Student: How does a binder grip a surface made largely of strands, where backbone hydrogen-bonding groups lie among greasy and charged side chains? That is the problem posed by this biotin/lipoyl-binding protein from Planctomycetota.

The target sequence is: MKKLRVTVGEKVYEVTVEILEENGLGTPQPAKQVAPPSPQEPSVPVTIPPVHIVPKGITSPMAGRVVTISVQVGQTVREGDPLMVIEAMKMNNYIYAPQGGQISTILVKVGDAVEEGQQLLIFS

The starting 94-residue minibinder is: SDEAFVKRIIFKLYAAAGYTLVLVKFSNGKSYARRLKKYTGPNANMARMIGRFILSSEGEVDIKIDEKNKTVTIKSKYREMEMSLDDFLEIIKQ

Predicted structure:
Amino acid sequence: MKKLRVTVGEKVYEVTVEILEENGLGTPQPAKQVAPPSPQEPSVPVTIPPVHIVPKGITSPMAGRVVTISVQVGQTVREGDPLMVIEAMKMNNYIYAPQGGQISTILVKVGDAVEEGQQLLIFS
Amino acid sequence: SDEAFVKRIIFKLYAAAGYTLVLVKFSNGKSYARRLKKYTGPNANMARMIGRFILSSEGEVDIKIDEKNKTVTIKSKYREMEMSLDDFLEIIKQ
């Protein structure tokens, strides 16, 4: 279930969208639910290892090109602060901070091509 | 009407994301269920990317159609997509 707010001019429409059927009908594609989703990675119970660290970085949501970097190494940001803009398919994709923290490393520069899932920066 | 336009937007974007049966409920109590055909119109890759953005986002997604500035902005909690109104309308008009 997804909640959408659509603003047209000055009017706002709030809608809820439910997906009742996902797959193309008629031809089930059983292999598309890739192996039991998850076993692979590391949802490991934390019995131990402090080495299973949740990454505190930002990855690119799509293939594209870095247009803007709005932060510097060492900068402290708050949730919602702008981090980067990635251009793809004639769209500008703005990436905002998901939590407060300090920028530890920036792995890309303006003009770089990036791929989906590529790490862009790391919080300390 | 604007409600019909909003409904058309939602159905087109969900079709582009690969969904085949969708229920749209408006806050006024009206609801619409529709079996969707695969999107094959112009800007299909953009439409698919917008659909994936909406469905992968946490929480509510805001779609703002700004006729004055000729832009469409689609915003979630930590991401925002911005595109030209003309490119977006090609998806919707089909």

Tutor: It can pair its own strands with the target's and cover nonpolar patches with its helices. Every structure and outcome here is computed, with no experiment behind it. All substitutions are in the binder.

Student: What is the verdict on Asp2 to Met, Asn45 to Pro and Glu80 to Lys together? Helical Asp2 and Asn45 touch target Tyr13 and Met89, respectively, while Glu80 pairs with target Tyr94 and hydrogen-bonds to target Tyr96.

Tutor: Favourable; predicted binding goes up, making this the best design so far. Met2 also reaches target Val8, Pro45 stays against Met89, and Lys80 keeps Tyr94 but loses the Tyr96 bond. Binder Ile65 gains a backbone bond to target Gly9. Extra nonpolar contact may help, but no single substitution can take the credit.

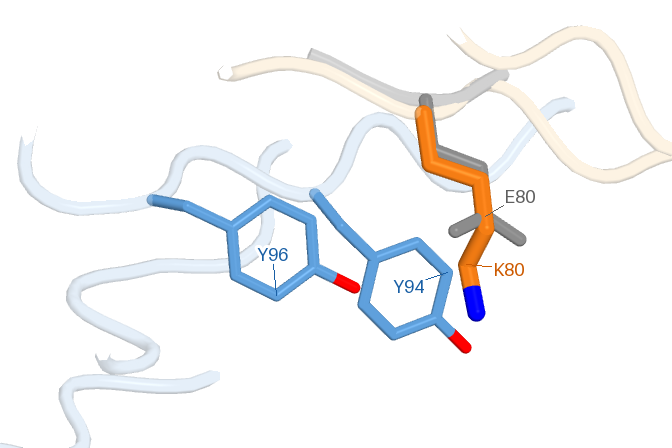
Glu80 to Lys beside target Tyr94 and Tyr96, with the old side chain gray, the new one orange and target residues blue. The close-ups each come from a single predicted structure, whose polar contacts are dashed; the text follows the consensus of the predictions, so the two can differ.

Student: Does Leu21 to Arg hold the target more firmly than that design? This strand residue lies against target Leu20 and Glu21 and bonds to their backbone.

Tutor: No, about as firmly in the prediction. Arginine keeps those contacts without forming a salt bridge. Backbone pairing probably matters more here than the side chain.

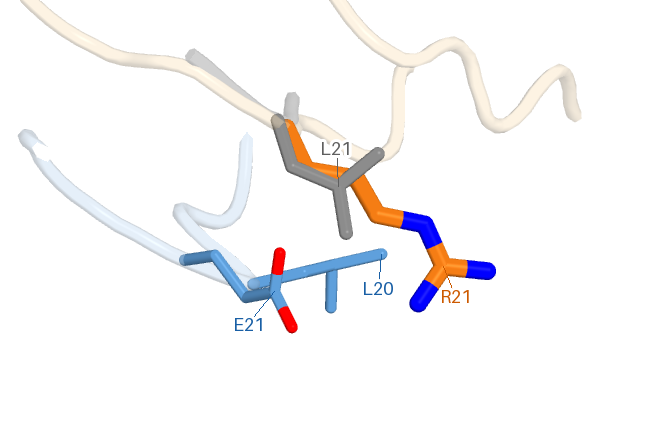
Leu21 to Arg beside target Leu20 and Glu21.

Student: Is Leu85 to Tyr worth it? Leu85, in the third helix, has no lasting contact with the target.

Tutor: Not for binding; no change is expected. Tyrosine makes no lasting contact either, so its ring seems to offer the interface nothing.

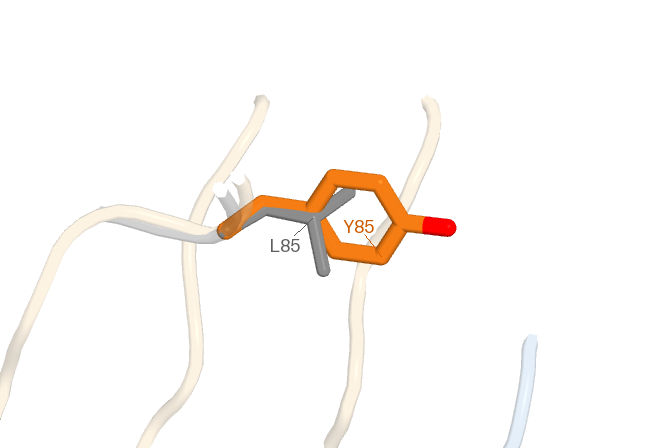
Leu85 to Tyr, with no target residue close enough to draw.

Student: Arg35, on the second strand, forms a salt bridge with target Glu21. True or false: Arg35 to Met weakens binding.

Tutor: False; it is predicted to bind about as well. Methionine gives up the bridge and finds no replacement. Water competes for exposed charges, which may explain why the pair is worth little.

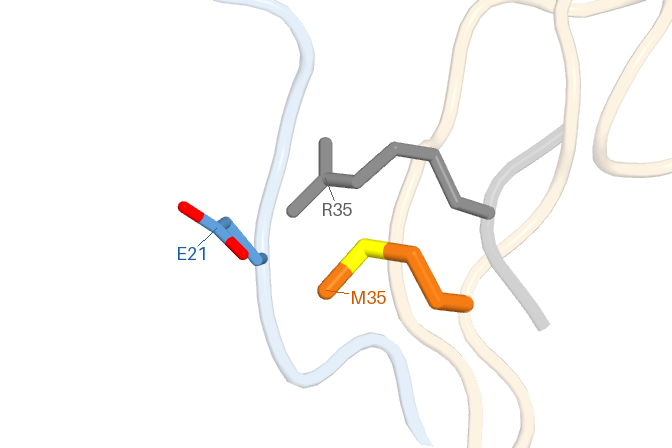
Arg35 to Met near target Glu21.

Student: How would you rate Met81 to Phe for affinity? Met81, on the fifth strand, rests against target Met91 and Asn93.

Tutor: Strongly negative, by prediction. Phenylalanine keeps Asn93 and touches target Met62, but loses Met91. A flexible methionine can probably settle into this cluster in a way that a rigid ring cannot.

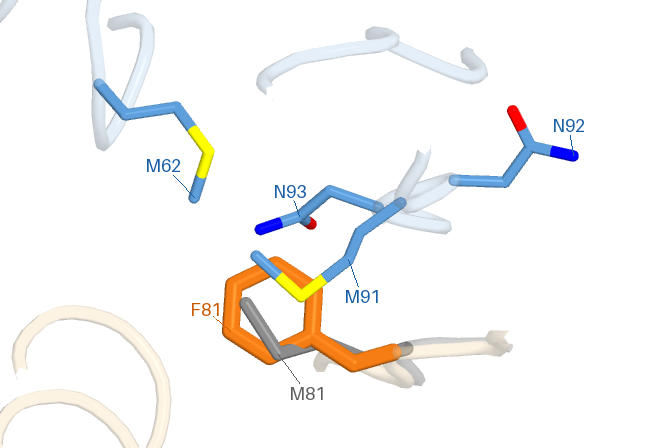
Met81 to Phe among target Met62, Met91, Asn92 and Asn93.

Student: Evaluate Asp62 to Glu, Lys75 to Glu and Tyr78 to Phe together. Asp62 grazes target Arg5, and Lys75 has no stable partner. Loop residue Tyr78 hydrogen-bonds to target Glu79, pairs with target Tyr96, and touches Ala97 and Pro98 beside it.

Tutor: There is no discernible effect on predicted affinity. Glu62 leans on Arg5, while Glu75 stays out of contact. Phe78 loses the Glu79 hydrogen bond and the Ala97 contact but keeps the rest. The hydroxyl looks dispensable, though opposing effects could cancel.

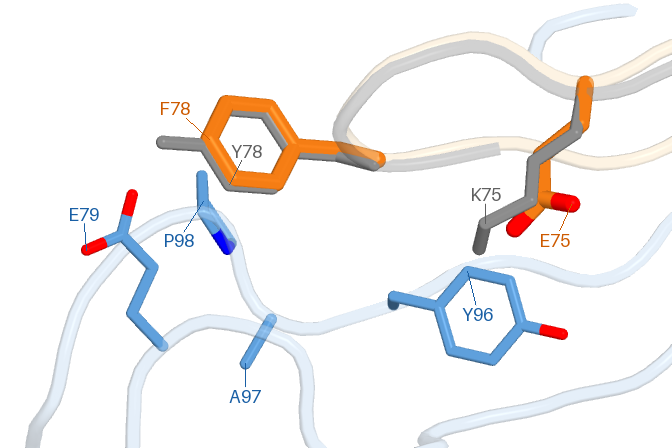
Tyr78 to Phe and Lys75 to Glu, with target Glu79, Tyr96, Ala97 and Pro98.

Student: What is your verdict on Ser27 to Arg? This loop serine makes a backbone bond with target Glu14.

Tutor: Neutral; modelled binding is flat. Arginine keeps that bond and adds a salt bridge to Glu14. The attraction may only repay the cost of restraining a long side chain and displacing water.

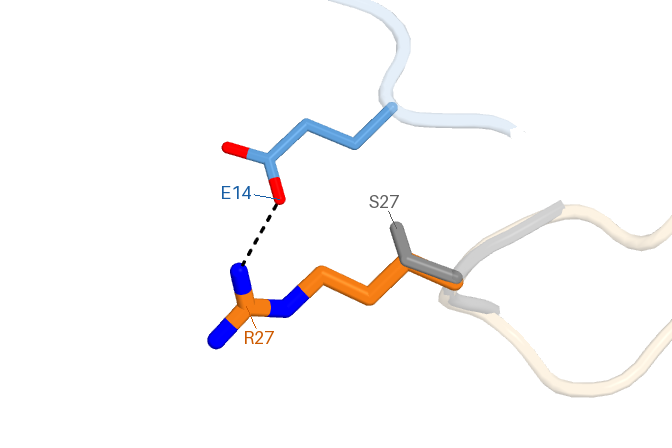
Ser27 to Arg beside target Glu14.

Student: Do Val6 to Arg, Met49 to Tyr and Gly59 to Asp together give a firmer hold? Helical Val6 touches target Val6 and Tyr13. Met49, in the second helix, meets target Met62, Ala88, Met89 and Met91. Loop residue Gly59 bonds through its backbone to target Lys2.

Tutor: No, the predicted hold is far weaker. Arg6 loses target Val6. Tyr49 trades Ala88 and Met89 for target Pro61 and a hydrogen bond to target Asn93, and Asp59 bonds to target Lys3 instead. Putting polar groups into nonpolar patches is a plausible cause, but the blame cannot be divided.

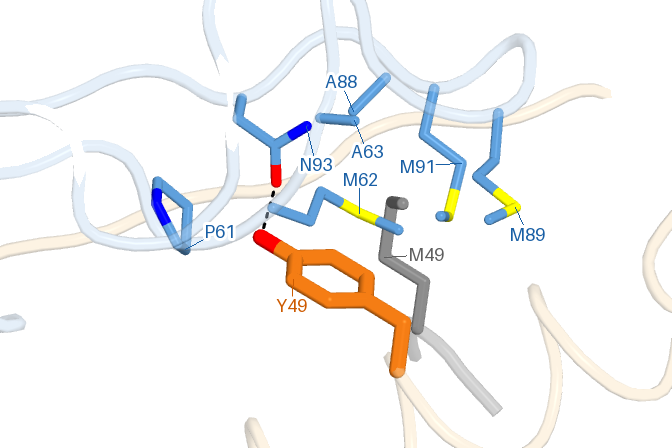
Met49 to Tyr among target residues including Pro61, Met62, Ala88, Met89, Met91 and Asn93.

Student: Is Asp87 to Asn worthwhile? Asp87, in the third helix, has a salt bridge to target Lys90.

Tutor: Not for binding, which is expected to stay level. Asparagine only brushes Lys90, and binder Gly18 gains a backbone bond to target Asn23. This charge pair also appears to contribute little.

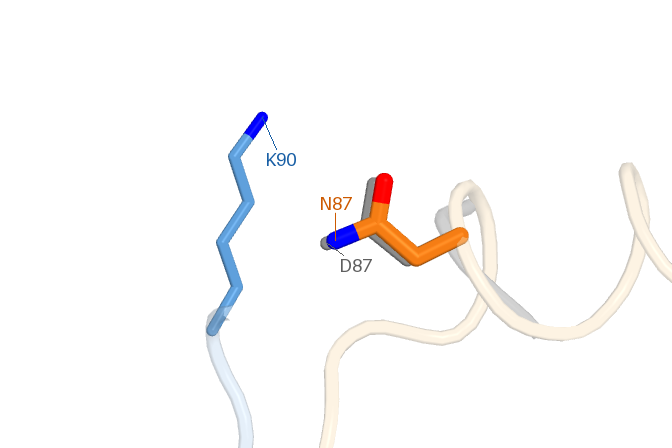
Asp87 to Asn beside target Lys90.

Student: Ser76, on the fourth strand, makes no sustained target contact. True or false: Ser76 to Arg lowers binding.

Tutor: False; it is predicted to bind better, and becomes the best design so far. Arg76 makes no sustained contact either. Binder Val22 now touches target Ile19 and binder Tyr78 lies against target Tyr96, while binder Met81 loses target Asn93. The effect may be indirect; the contacts do not settle it.

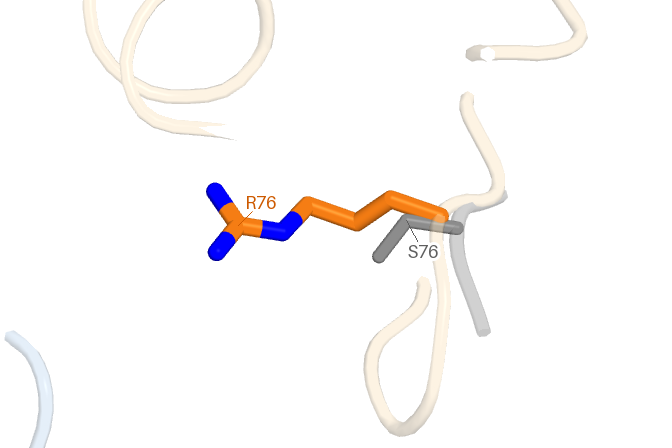
Ser76 to Arg, with no target residue near enough to show.

Student: With Arg76 carried forward, rate Val6 to Phe. The valine still sits against target Val6 and Tyr13.

Tutor: Most likely very negative for affinity. Phenylalanine keeps both and adds target Val8, but binder Phe5 loses Val8, binder Phe26 loses Tyr13, and binder Ile65 loses its bond to target Gly9. The ring probably crowds its neighbours. Arginine, also large, was part of another variant with a steep predicted drop.

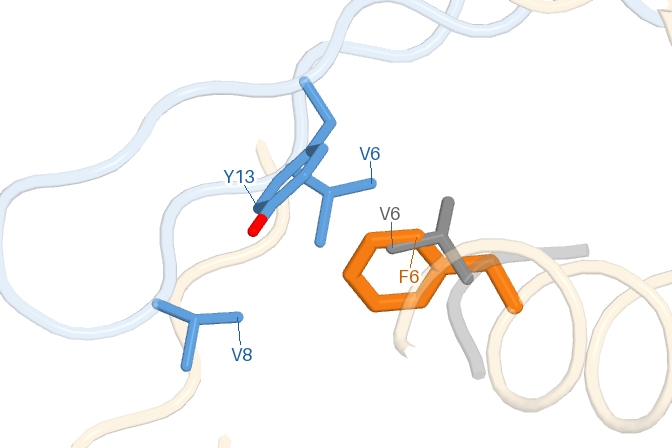
Val6 to Phe among target Val6, Val8 and Tyr13.

Student: Evaluate Ile50 to Phe, Ile54 to Leu and Lys77 to Asp together. In the second helix, Ile50 touches target Met91 and the Ile54 backbone bonds to target Lys2. Loop residue Lys77 skims target Glu79.

Tutor: Predicted affinity decreases sharply. Phe50 still touches Met91, Leu54 exchanges the Lys2 bond for contact with target Leu4, and Asp77 has no stable partner. Binder Phe5 and Ile10 lose target Val8 and Val17, respectively. Reshaping the second helix may disturb the packing, though no substitution is isolated.

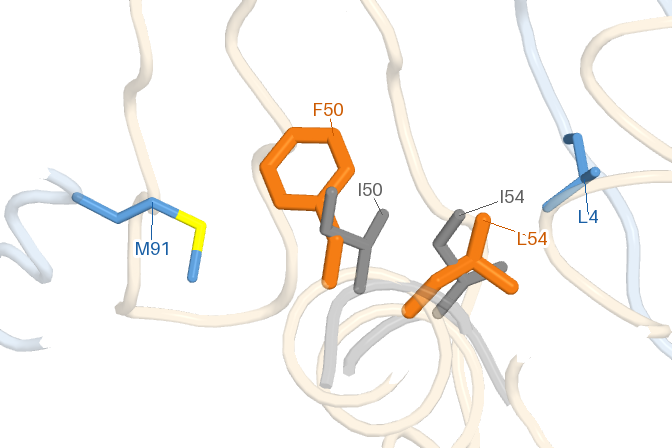
Ile54 to Leu and Ile50 to Phe, with target Leu4 and Met91.

Student: What is the verdict on Leu21 to Arg with Arg76 present? The leucine still pairs with and touches target Leu20 and Glu21.

Tutor: Neutral; computed binding is flat again. Arginine preserves those contacts, although binder Val22 slips off target Ile19. This again suggests a position that works mainly through its backbone.

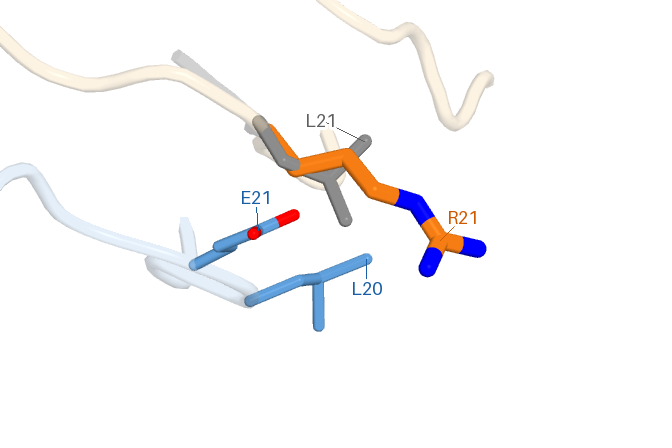
Leu21 to Arg next to target Leu20 and Glu21.

Student: Does Gly51 to Ala tighten binding? This glycine in the second helix has no regular target contact.

Tutor: No, the modelled grip is about as firm. Alanine stays clear of the target too, and binder Val22 loses target Ile19. Alanine generally suits helices, but any such benefit does not show here.

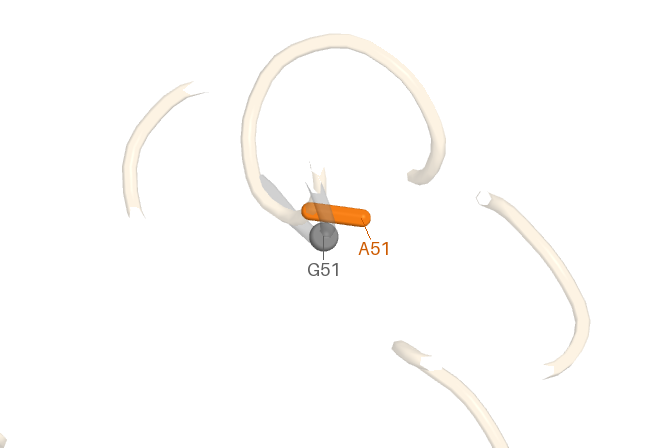
Gly51 to Ala, with no target residue within drawing range.

Student: Is Lys80 to Pro worth making? Lys80, on the fifth strand, lies against target Tyr94 and pairs with its backbone.

Tutor: Probably not; binding is predicted to fall steeply. Proline keeps a backbone bond to Tyr94 and also touches target Tyr96, but binder Phe5, Ile10 and Pro45 lose target Val8, Val17 and Met89, respectively. Unlike glutamate or lysine, proline has no backbone NH and restricts the chain, so it may distort the strand and shift the binder.

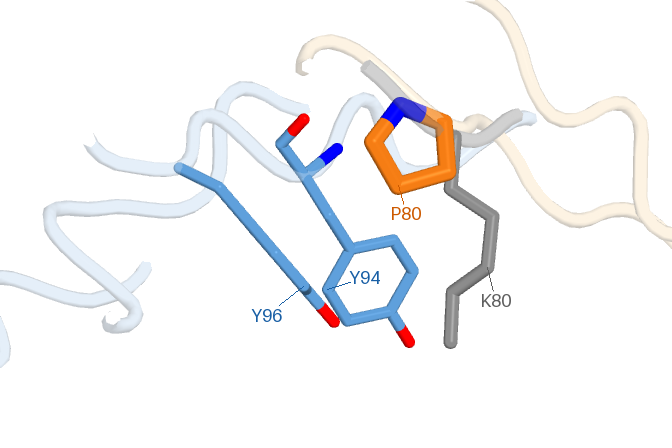
Lys80 to Pro beside target Tyr94 and Tyr96.

Student: Leu85 remains out of steady contact. True or false: Leu85 to Tyr weakens binding in the Arg76 design.

Tutor: False; it is expected to bind about as well. Tyrosine again finds no partner, presumably because this position lies outside the interface.

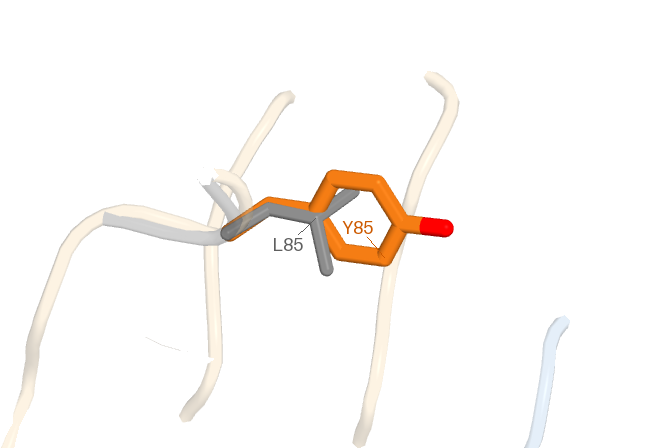
Leu85 to Tyr, with no target residue close enough to show.

Student: Which design is best overall?

Tutor: The one carrying Asp2 to Met, Asn45 to Pro, Glu80 to Lys and Ser76 to Arg. It is predicted to bind better than the start, with a confidently modelled interface.

Its sequence is: SMEAFVKRIIFKLYAAAGYTLVLVKFSNGKSYARRLKKYTGPNAPMARMIGRFILSSEGEVDIKIDEKNKTVTIKRKYRKMEMSLDDFLEIIKQ

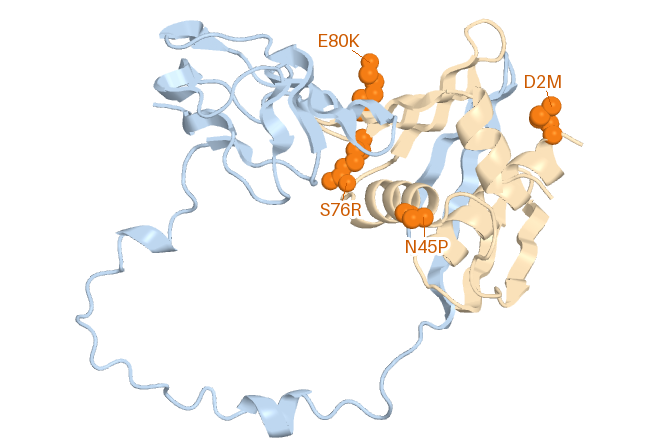
The whole final complex, with the target pale blue, the binder pale orange and side chains that differ from the start as orange spheres.

Student: So what does this target want from a binder?

Tutor: The predictions favour backbone pairing backed by well-fitted nonpolar side chains. Binder residues 21 to 27 run along target Glu14 to Glu21, residues 61 to 65 along target Lys3 to Gly9, and residues 78 to 82 along target Asn92 to Tyr96.

Around target Val6, Val8 and Tyr13, the favoured design has a compact valine at binder position 6, with Met2 and Phe5 alongside. Around target Met91 it has flexible Met81, together with Met49 and Ile50, whose replacements appear only in combinations. Arg76 is favoured for unclear reasons, while binder positions 21 and 85 tolerate change, and individual surface salt bridges make little predicted difference. The predictions argue against aromatic rings at binder positions 6 and 81, and against proline at 80.